The target is the NIF system FeS cluster assembly NifU C-terminal domain-containing protein from Myxococcota.

Target sequence: MSEKSEKKVGPLAAELMKALSEYVAALVKADGGELYVVSASQDDVHVHLAGTCAGCPGATMTRERLLEPTVRGVIPKATLKVTTGWRIPEGATRVDPS

Starting minibinder sequence: SMSREEILIEIVRNGVDLYIYRRMRRLGFSRREIEELQRIMGRIADVELDKVYRRKLPSKKELYVKLFKRLLRMIDREIERRLQ

In silico complex, binder last:
């Protein structure tokens, strides 16, 4: 068994993905989009939204009212970076509704 | 402490309003129809969130998750009824 198959998502990112699956993914899906965690650390969180646009009211409301509070609840001091687009960042893991 | 639980309450409450908005807008409902369901479900959500908040338990995280899922199911049922 090669360690090359070890998950790219560390323990902190896994906790964040669980929270996002519980509270955020369903709303992203309701808008026809998909949610990804690209990376997560104590200082920085990078989330990607596919199928939505950065300037659209839906993406803005999702970031401000759901993503930011959810990230704050898991990693209080992290700066949240949100990207959008059809191209999925390398290493991103999809977050499905739980 | 109180700030963690208040964050969960904020998430659930915002999620209810946004889920209604996203689902109903995509289905072609008017702004008035969206706001009406948001008012109805908002009152229900506020009551149910207060009930969870008032409980004296060592861990309430799963209660907030279960409440949120139940509220979303209620919203889906109500939207379906209004489509008929």

All structures and effects on binding described here were computed, not measured.

## Variant 1: R4K

Arg4, on the binder's first helix, hydrogen-bonded to the backbone of target Gly73. Predicted affinity was essentially unchanged with R4K, and the starting design remained the baseline. Lysine made the same hydrogen bond, which suggested that either donor would serve. Elsewhere, binder Glu62 lost its salt bridge to target Lys18 at no apparent cost.

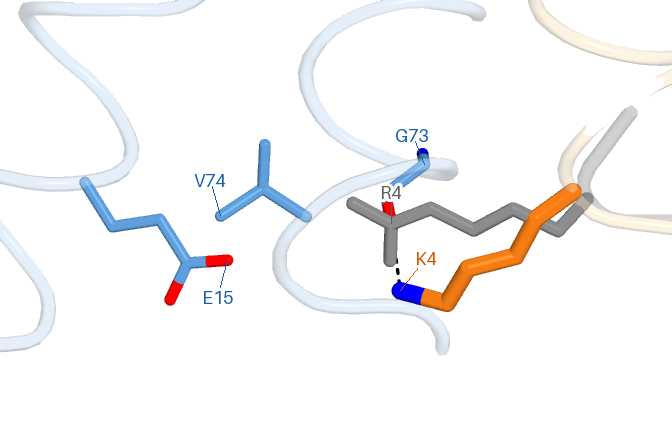
R4K near target Glu15, Gly73 and Val74, with the old side chain in gray, the new one in orange and target residues in blue. Dashes in these pictures mark polar contacts in a single prediction; the discussion ignores those that don't recur across predictions.

## Variant 2: R23F

R23F replaced a first-helix arginine that only grazed target Ala30. The variant was predicted to bind more weakly and was dropped. Phenylalanine found no lasting contact, although binder Arg26 gained a hydrogen bond to the backbone of target Ala30. Leaving a large hydrophobic ring without a partner may have been the cost.

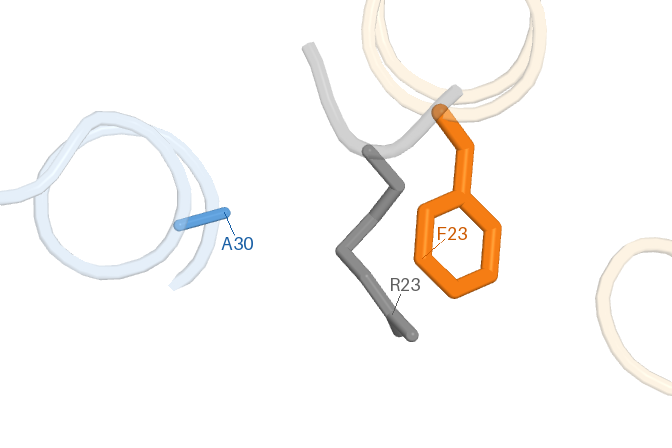
R23F beside target Ala30.

## Variant 3: I11M

Binder Ile11, on the first helix, rested against target Tyr23, Pro69 and Thr70. With I11M, predicted affinity decreased sharply, and the substitution was rejected. The variant could not be placed reliably on the target, so its contacts were unknown. A long, flexible methionine may have fitted this patch less well than a compact, branched side chain.

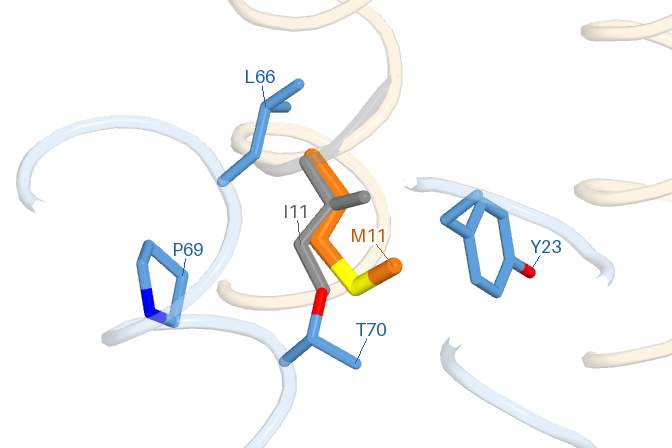
I11M laid onto the earlier design's pose, with target Tyr23, Leu66, Pro69 and Thr70.

## Variant 4: K61D

K61D reversed the charge of a third-helix lysine that had only marginal contact with target Tyr23. Predicted binding was stronger, and this variant became the baseline. Aspartate was just as marginal against that tyrosine, and the salt bridge from binder Glu62 to target Lys18 disappeared. The contacts did not explain the gain.

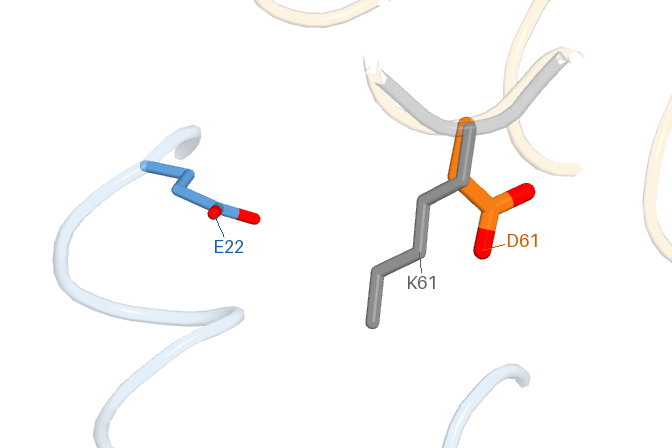
K61D shown with target Glu22.

## Variant 5: Y19W

Tyr19, on the binder's first helix, lay against target Leu27 and Ala30. Y19W increased predicted affinity and joined K61D in the baseline. Tryptophan kept both contacts and added target Ala26, so its larger ring probably covered more of this nonpolar helical face.

Other binder residues adjusted too. Glu10 gained contact with target Pro69, Arg26 met target Asp31, and Arg22 shifted its packing from target Asp31 to Leu27.

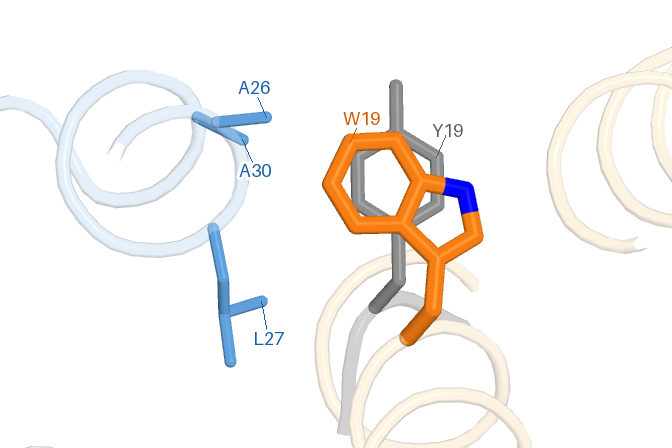
Y19W with target Ala26, Leu27 and Ala30.

## Variant 6: K69R

K69R changed a third-helix lysine that hydrogen-bonded to the backbone of target Ser98. The variant was predicted to bind about as tightly as the baseline and was not kept. Arginine retained that bond and also bonded to the serine's side chain. Because Ser98 ended the modelled target chain, it may have been too mobile and exposed to make a useful anchor.

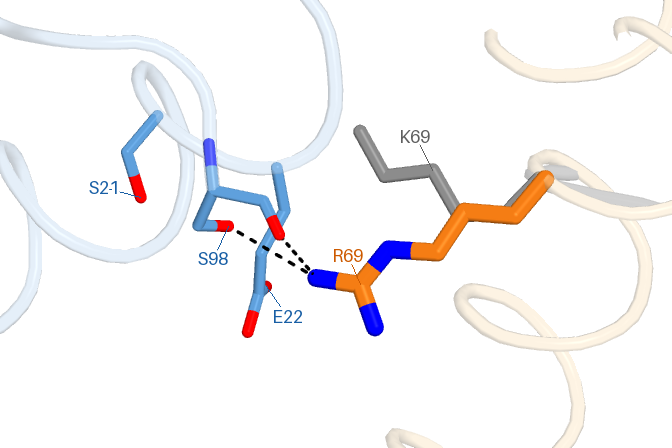
K69R near target Ser21, Glu22 and Ser98.

## Variant 7: I11F

I11F put an aromatic ring where binder Ile11 met target Tyr23, Pro69 and Thr70. Predicted binding was much weaker, so isoleucine stayed. As with methionine, no dependable bound arrangement emerged. The ring was probably too bulky for the space between the helices, and the two results implied that hydrophobicity alone was not enough here.

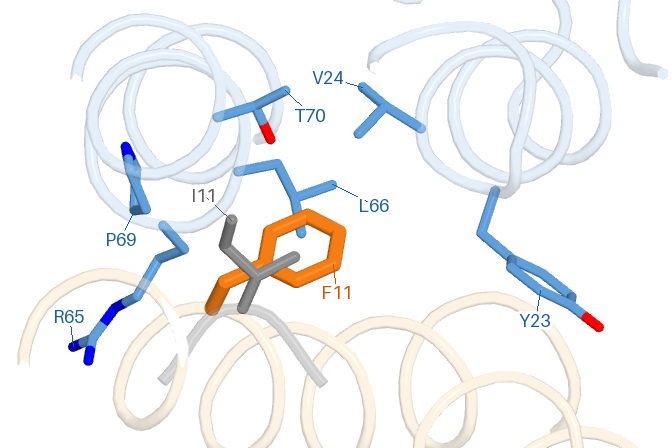
I11F with target Tyr23, Val24, Arg65, Leu66, Pro69 and Thr70.

## Variant 8: K69H

K69H substituted histidine for the binder lysine bonded to the backbone of target Ser98. Predicted affinity held level, and the baseline stood. Histidine instead leaned on target Glu22 and hydrogen-bonded to its backbone. Binder Glu62 regained its salt bridge to target Lys18, and binder Arg22 replaced Arg26 in packing against target Asp31. The bond to Ser98 thus seemed replaceable.

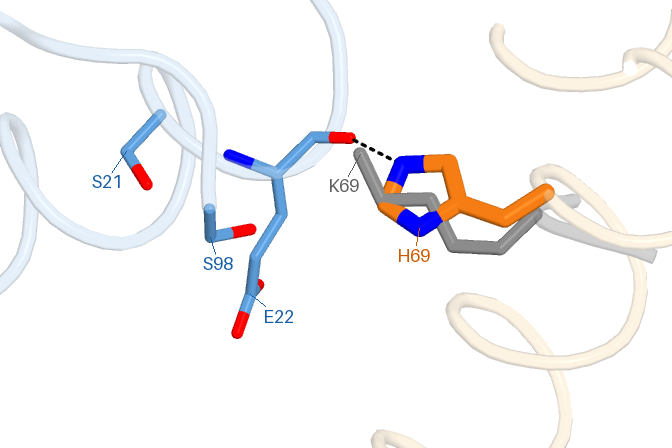
K69H alongside target Ser21, Glu22 and Ser98.

## Variant 9: R23I

Binder Arg23, which only brushed target Ala30, became isoleucine in R23I. This made no appreciable difference to predicted binding and was not carried forward. Isoleucine touched the alanine just as lightly, while binder Arg26 lost its packing against target Asp31. The position seemed to contribute little, and the earlier phenylalanine penalty may have reflected ring size or shape more than lost charge.

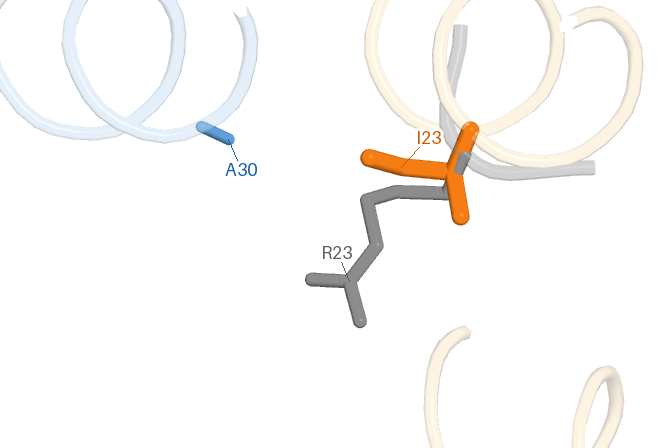
R23I next to target Ala30.

## Variant 10: R22F

R22F replaced a well-connected first-helix arginine, which lay against target Leu27 and Gly58, formed a salt bridge with Asp31 and hydrogen-bonded to the Gly58 backbone. The variant was predicted to bind more tightly, making K61D/Y19W/R22F the baseline.

Phenylalanine gave up the polar bonds and settled against target Leu27, Ala30, Asp31 and Gly58. Binder Val12 gained contact with target Tyr23, while target Leu27 lost binder Leu18 as a partner and gained Phe68. Burying a ring against this largely nonpolar surface was probably worth more than the arginine's bonds, which had to compete with water.

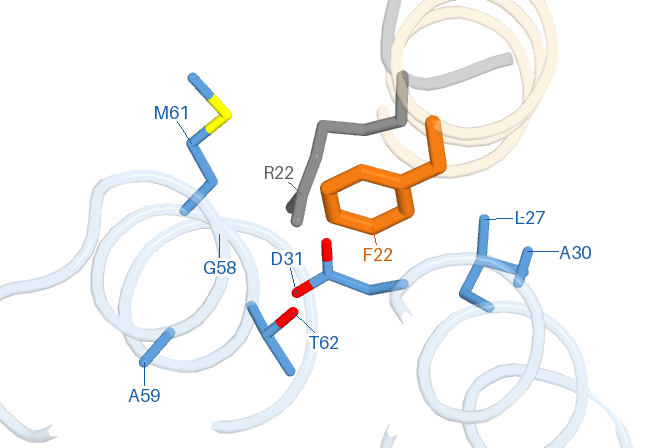
R22F among target Leu27, Ala30, Asp31, Gly58, Ala59, Met61 and Thr62.

## Variant 11: D61R

D61R restored a positive charge at binder position 61, where aspartate scarcely reached target Tyr23. Predicted affinity stayed about the same, and Asp61 was retained. Arginine formed a salt bridge with target Glu22 but also lay against the like-charged target Lys18, and binder Val65 lost a backbone hydrogen bond to target Tyr23. These effects may have cancelled out. The result also argued against negative charge alone as the reason for the K61D gain.

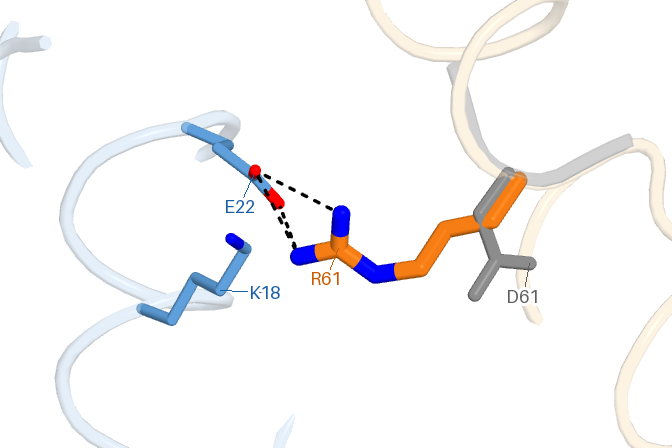
D61R with target Lys18 and Glu22.

## Variant 12: E62R

Binder Glu62, on the third helix, sat near the like charge of target Glu22. E62R left predicted binding much as it was and was not adopted. The like-charge pairing was gone, but arginine made no stable contact in its place. Solvent may already have screened most of the repulsion.

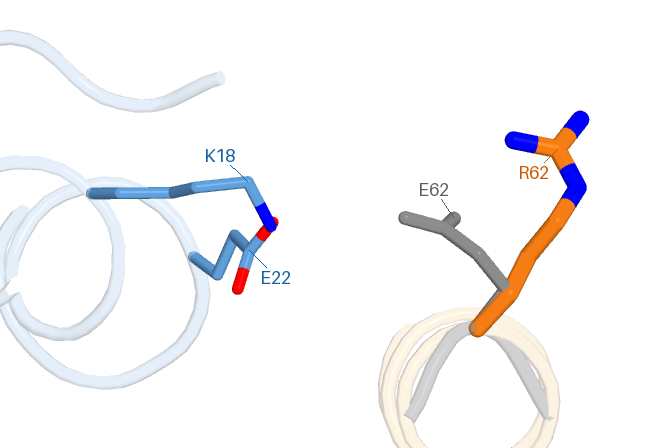
E62R near target Lys18 and Glu22.

## Variant 13: I7Y

I7Y enlarged a first-helix residue that contacted target Pro69, Arg72 and Gly73. Predicted binding was neither clearly stronger nor weaker, so the baseline kept isoleucine. Tyrosine covered the same target residues. Unlike position 11 one helical turn away, this site apparently had room for a ring, though nothing more to offer it.

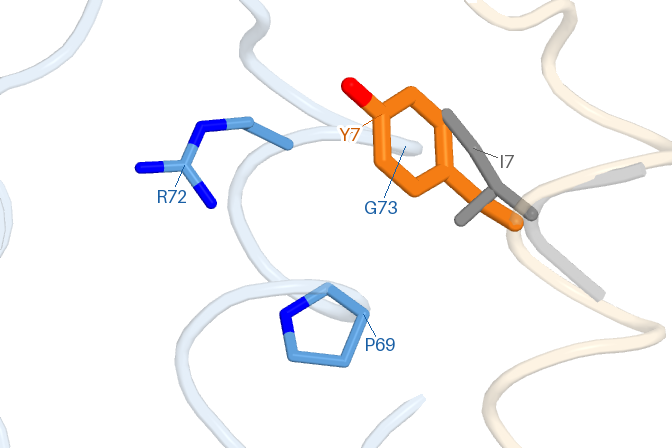
I7Y with target Pro69, Arg72 and Gly73.

## Variant 14: R4Y

In the baseline, binder Arg4 now only skimmed target Gly73. R4Y gave similar predicted affinity and was set aside. Tyrosine made fuller contact with the glycine, but this small patch at the edge of the interface probably buried too little surface to matter.

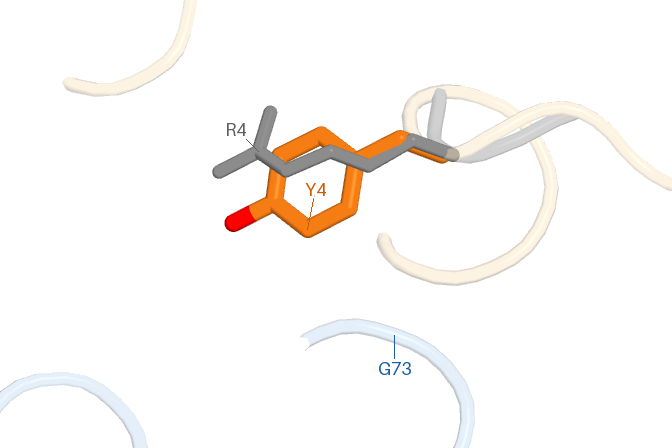
R4Y beside target Gly73.

## Variant 15: I11L

I11L exchanged binder Ile11, seated against target Tyr23, Pro69 and Thr70, for its isomer. The variant was predicted to bind about equally well, and the baseline did not change. Leucine kept target Tyr23 and Pro69 and traded Thr70 for Leu66, while binder Val12 lost contact with Tyr23. Set beside methionine and phenylalanine, this suggested that the site needed a branched aliphatic side chain of about this size.

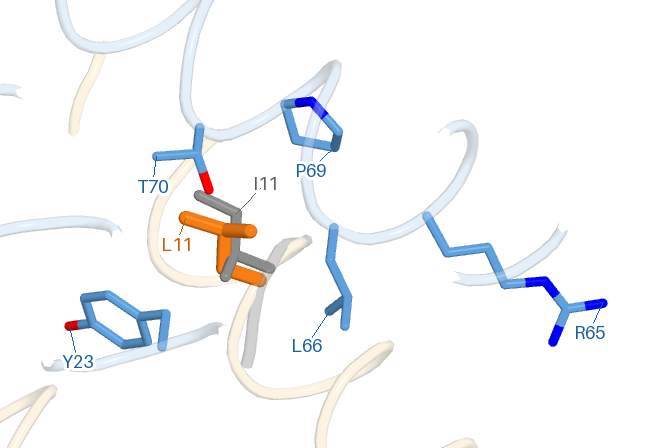
I11L among target Tyr23, Arg65, Leu66, Pro69 and Thr70.

## Variant 16: K69Q

K69Q removed the charge from the binder residue that hydrogen-bonded to the backbone of target Ser98. Little changed in predicted affinity, and lysine stayed. Glutamine made only a glancing contact with the serine, further suggesting that the hydrogen bond was dispensable.

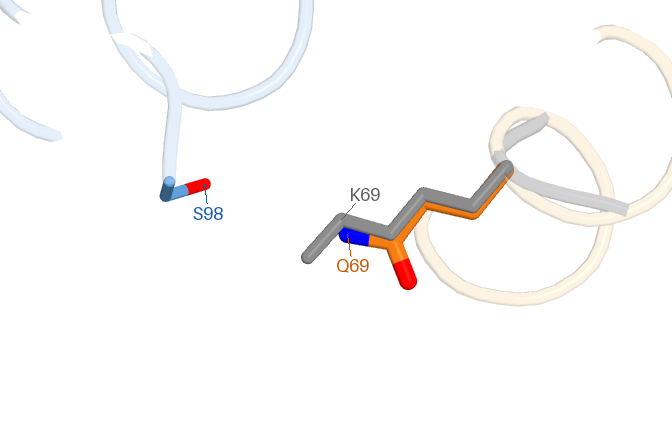
K69Q next to target Ser98.

## Variant 17: R26M

Binder Arg26, on the first helix, lightly touched target Ala30, Asp31 and Gly32. With R26M, predicted binding was comparable to the baseline, and the substitution was not kept. Methionine retained only a faint contact with Ala30, so the position was probably too peripheral for either side chain to contribute much.

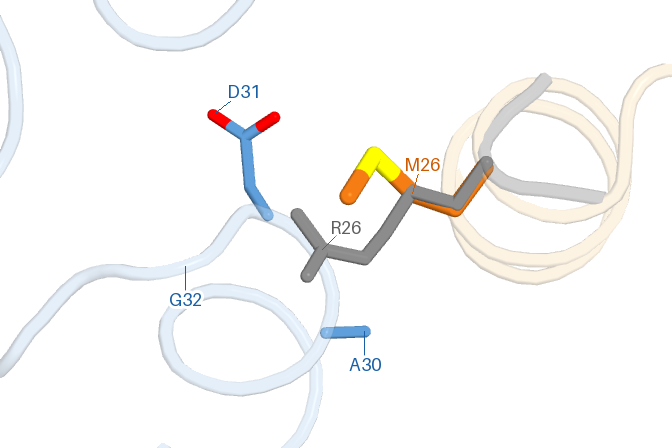
R26M with target Ala30, Asp31 and Gly32.

## The best design

The best design overall was Y19W/R22F/K61D. It was predicted to bind far more tightly than the starting design, and its interface was modelled with confidence.

Final sequence: SMSREEILIEIVRNGVDLWIYFRMRRLGFSRREIEELQRIMGRIADVELDKVYRRKLPSKDELYVKLFKRLLRMIDREIERRLQ

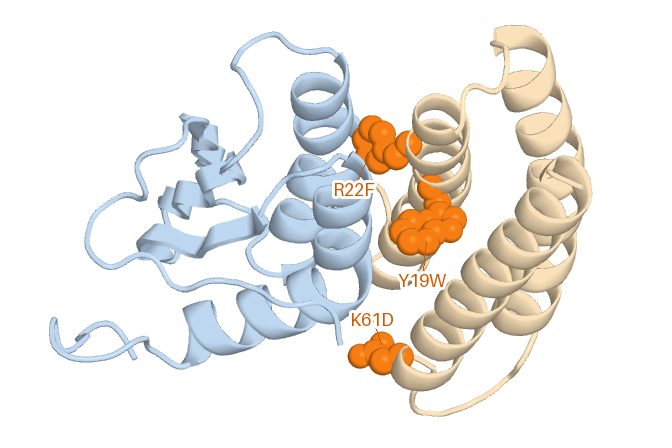
The whole final complex, with the target in pale blue, the binder in pale orange and the side chains that differ from the start as orange spheres.

## What the predictions favored

The predictions favored a mostly hydrophobic first helix laid across the target's Tyr23–Ala30 and Gly58–Gly73 stretches. Large aromatics suited two binder positions: Trp19 over target Ala26, Leu27 and Ala30, and Phe22 between Leu27 and Gly58, even at the price of a salt bridge. Binder position 11 was the most sensitive one tested and called for isoleucine or leucine against target Tyr23 and Pro69.

Several other binder residues supported the modelled interface but were never varied. Leu8, Val12, Val65 and Phe68 surrounded target Tyr23, Leu18 and Tyr21 met target Met61, and Asn14 hydrogen-bonded to the backbone of target Arg65.

At binder position 61, aspartate was preferred to lysine for unclear reasons, and arginine later did about as well as aspartate. Positions 4, 7, 26, 62 and 69 tolerated the substitutions tried without benefit, and extra polar bonds at the rim brought no predicted gain. The choices to avoid were phenylalanine at binder position 23 and, above all, methionine or phenylalanine at position 11.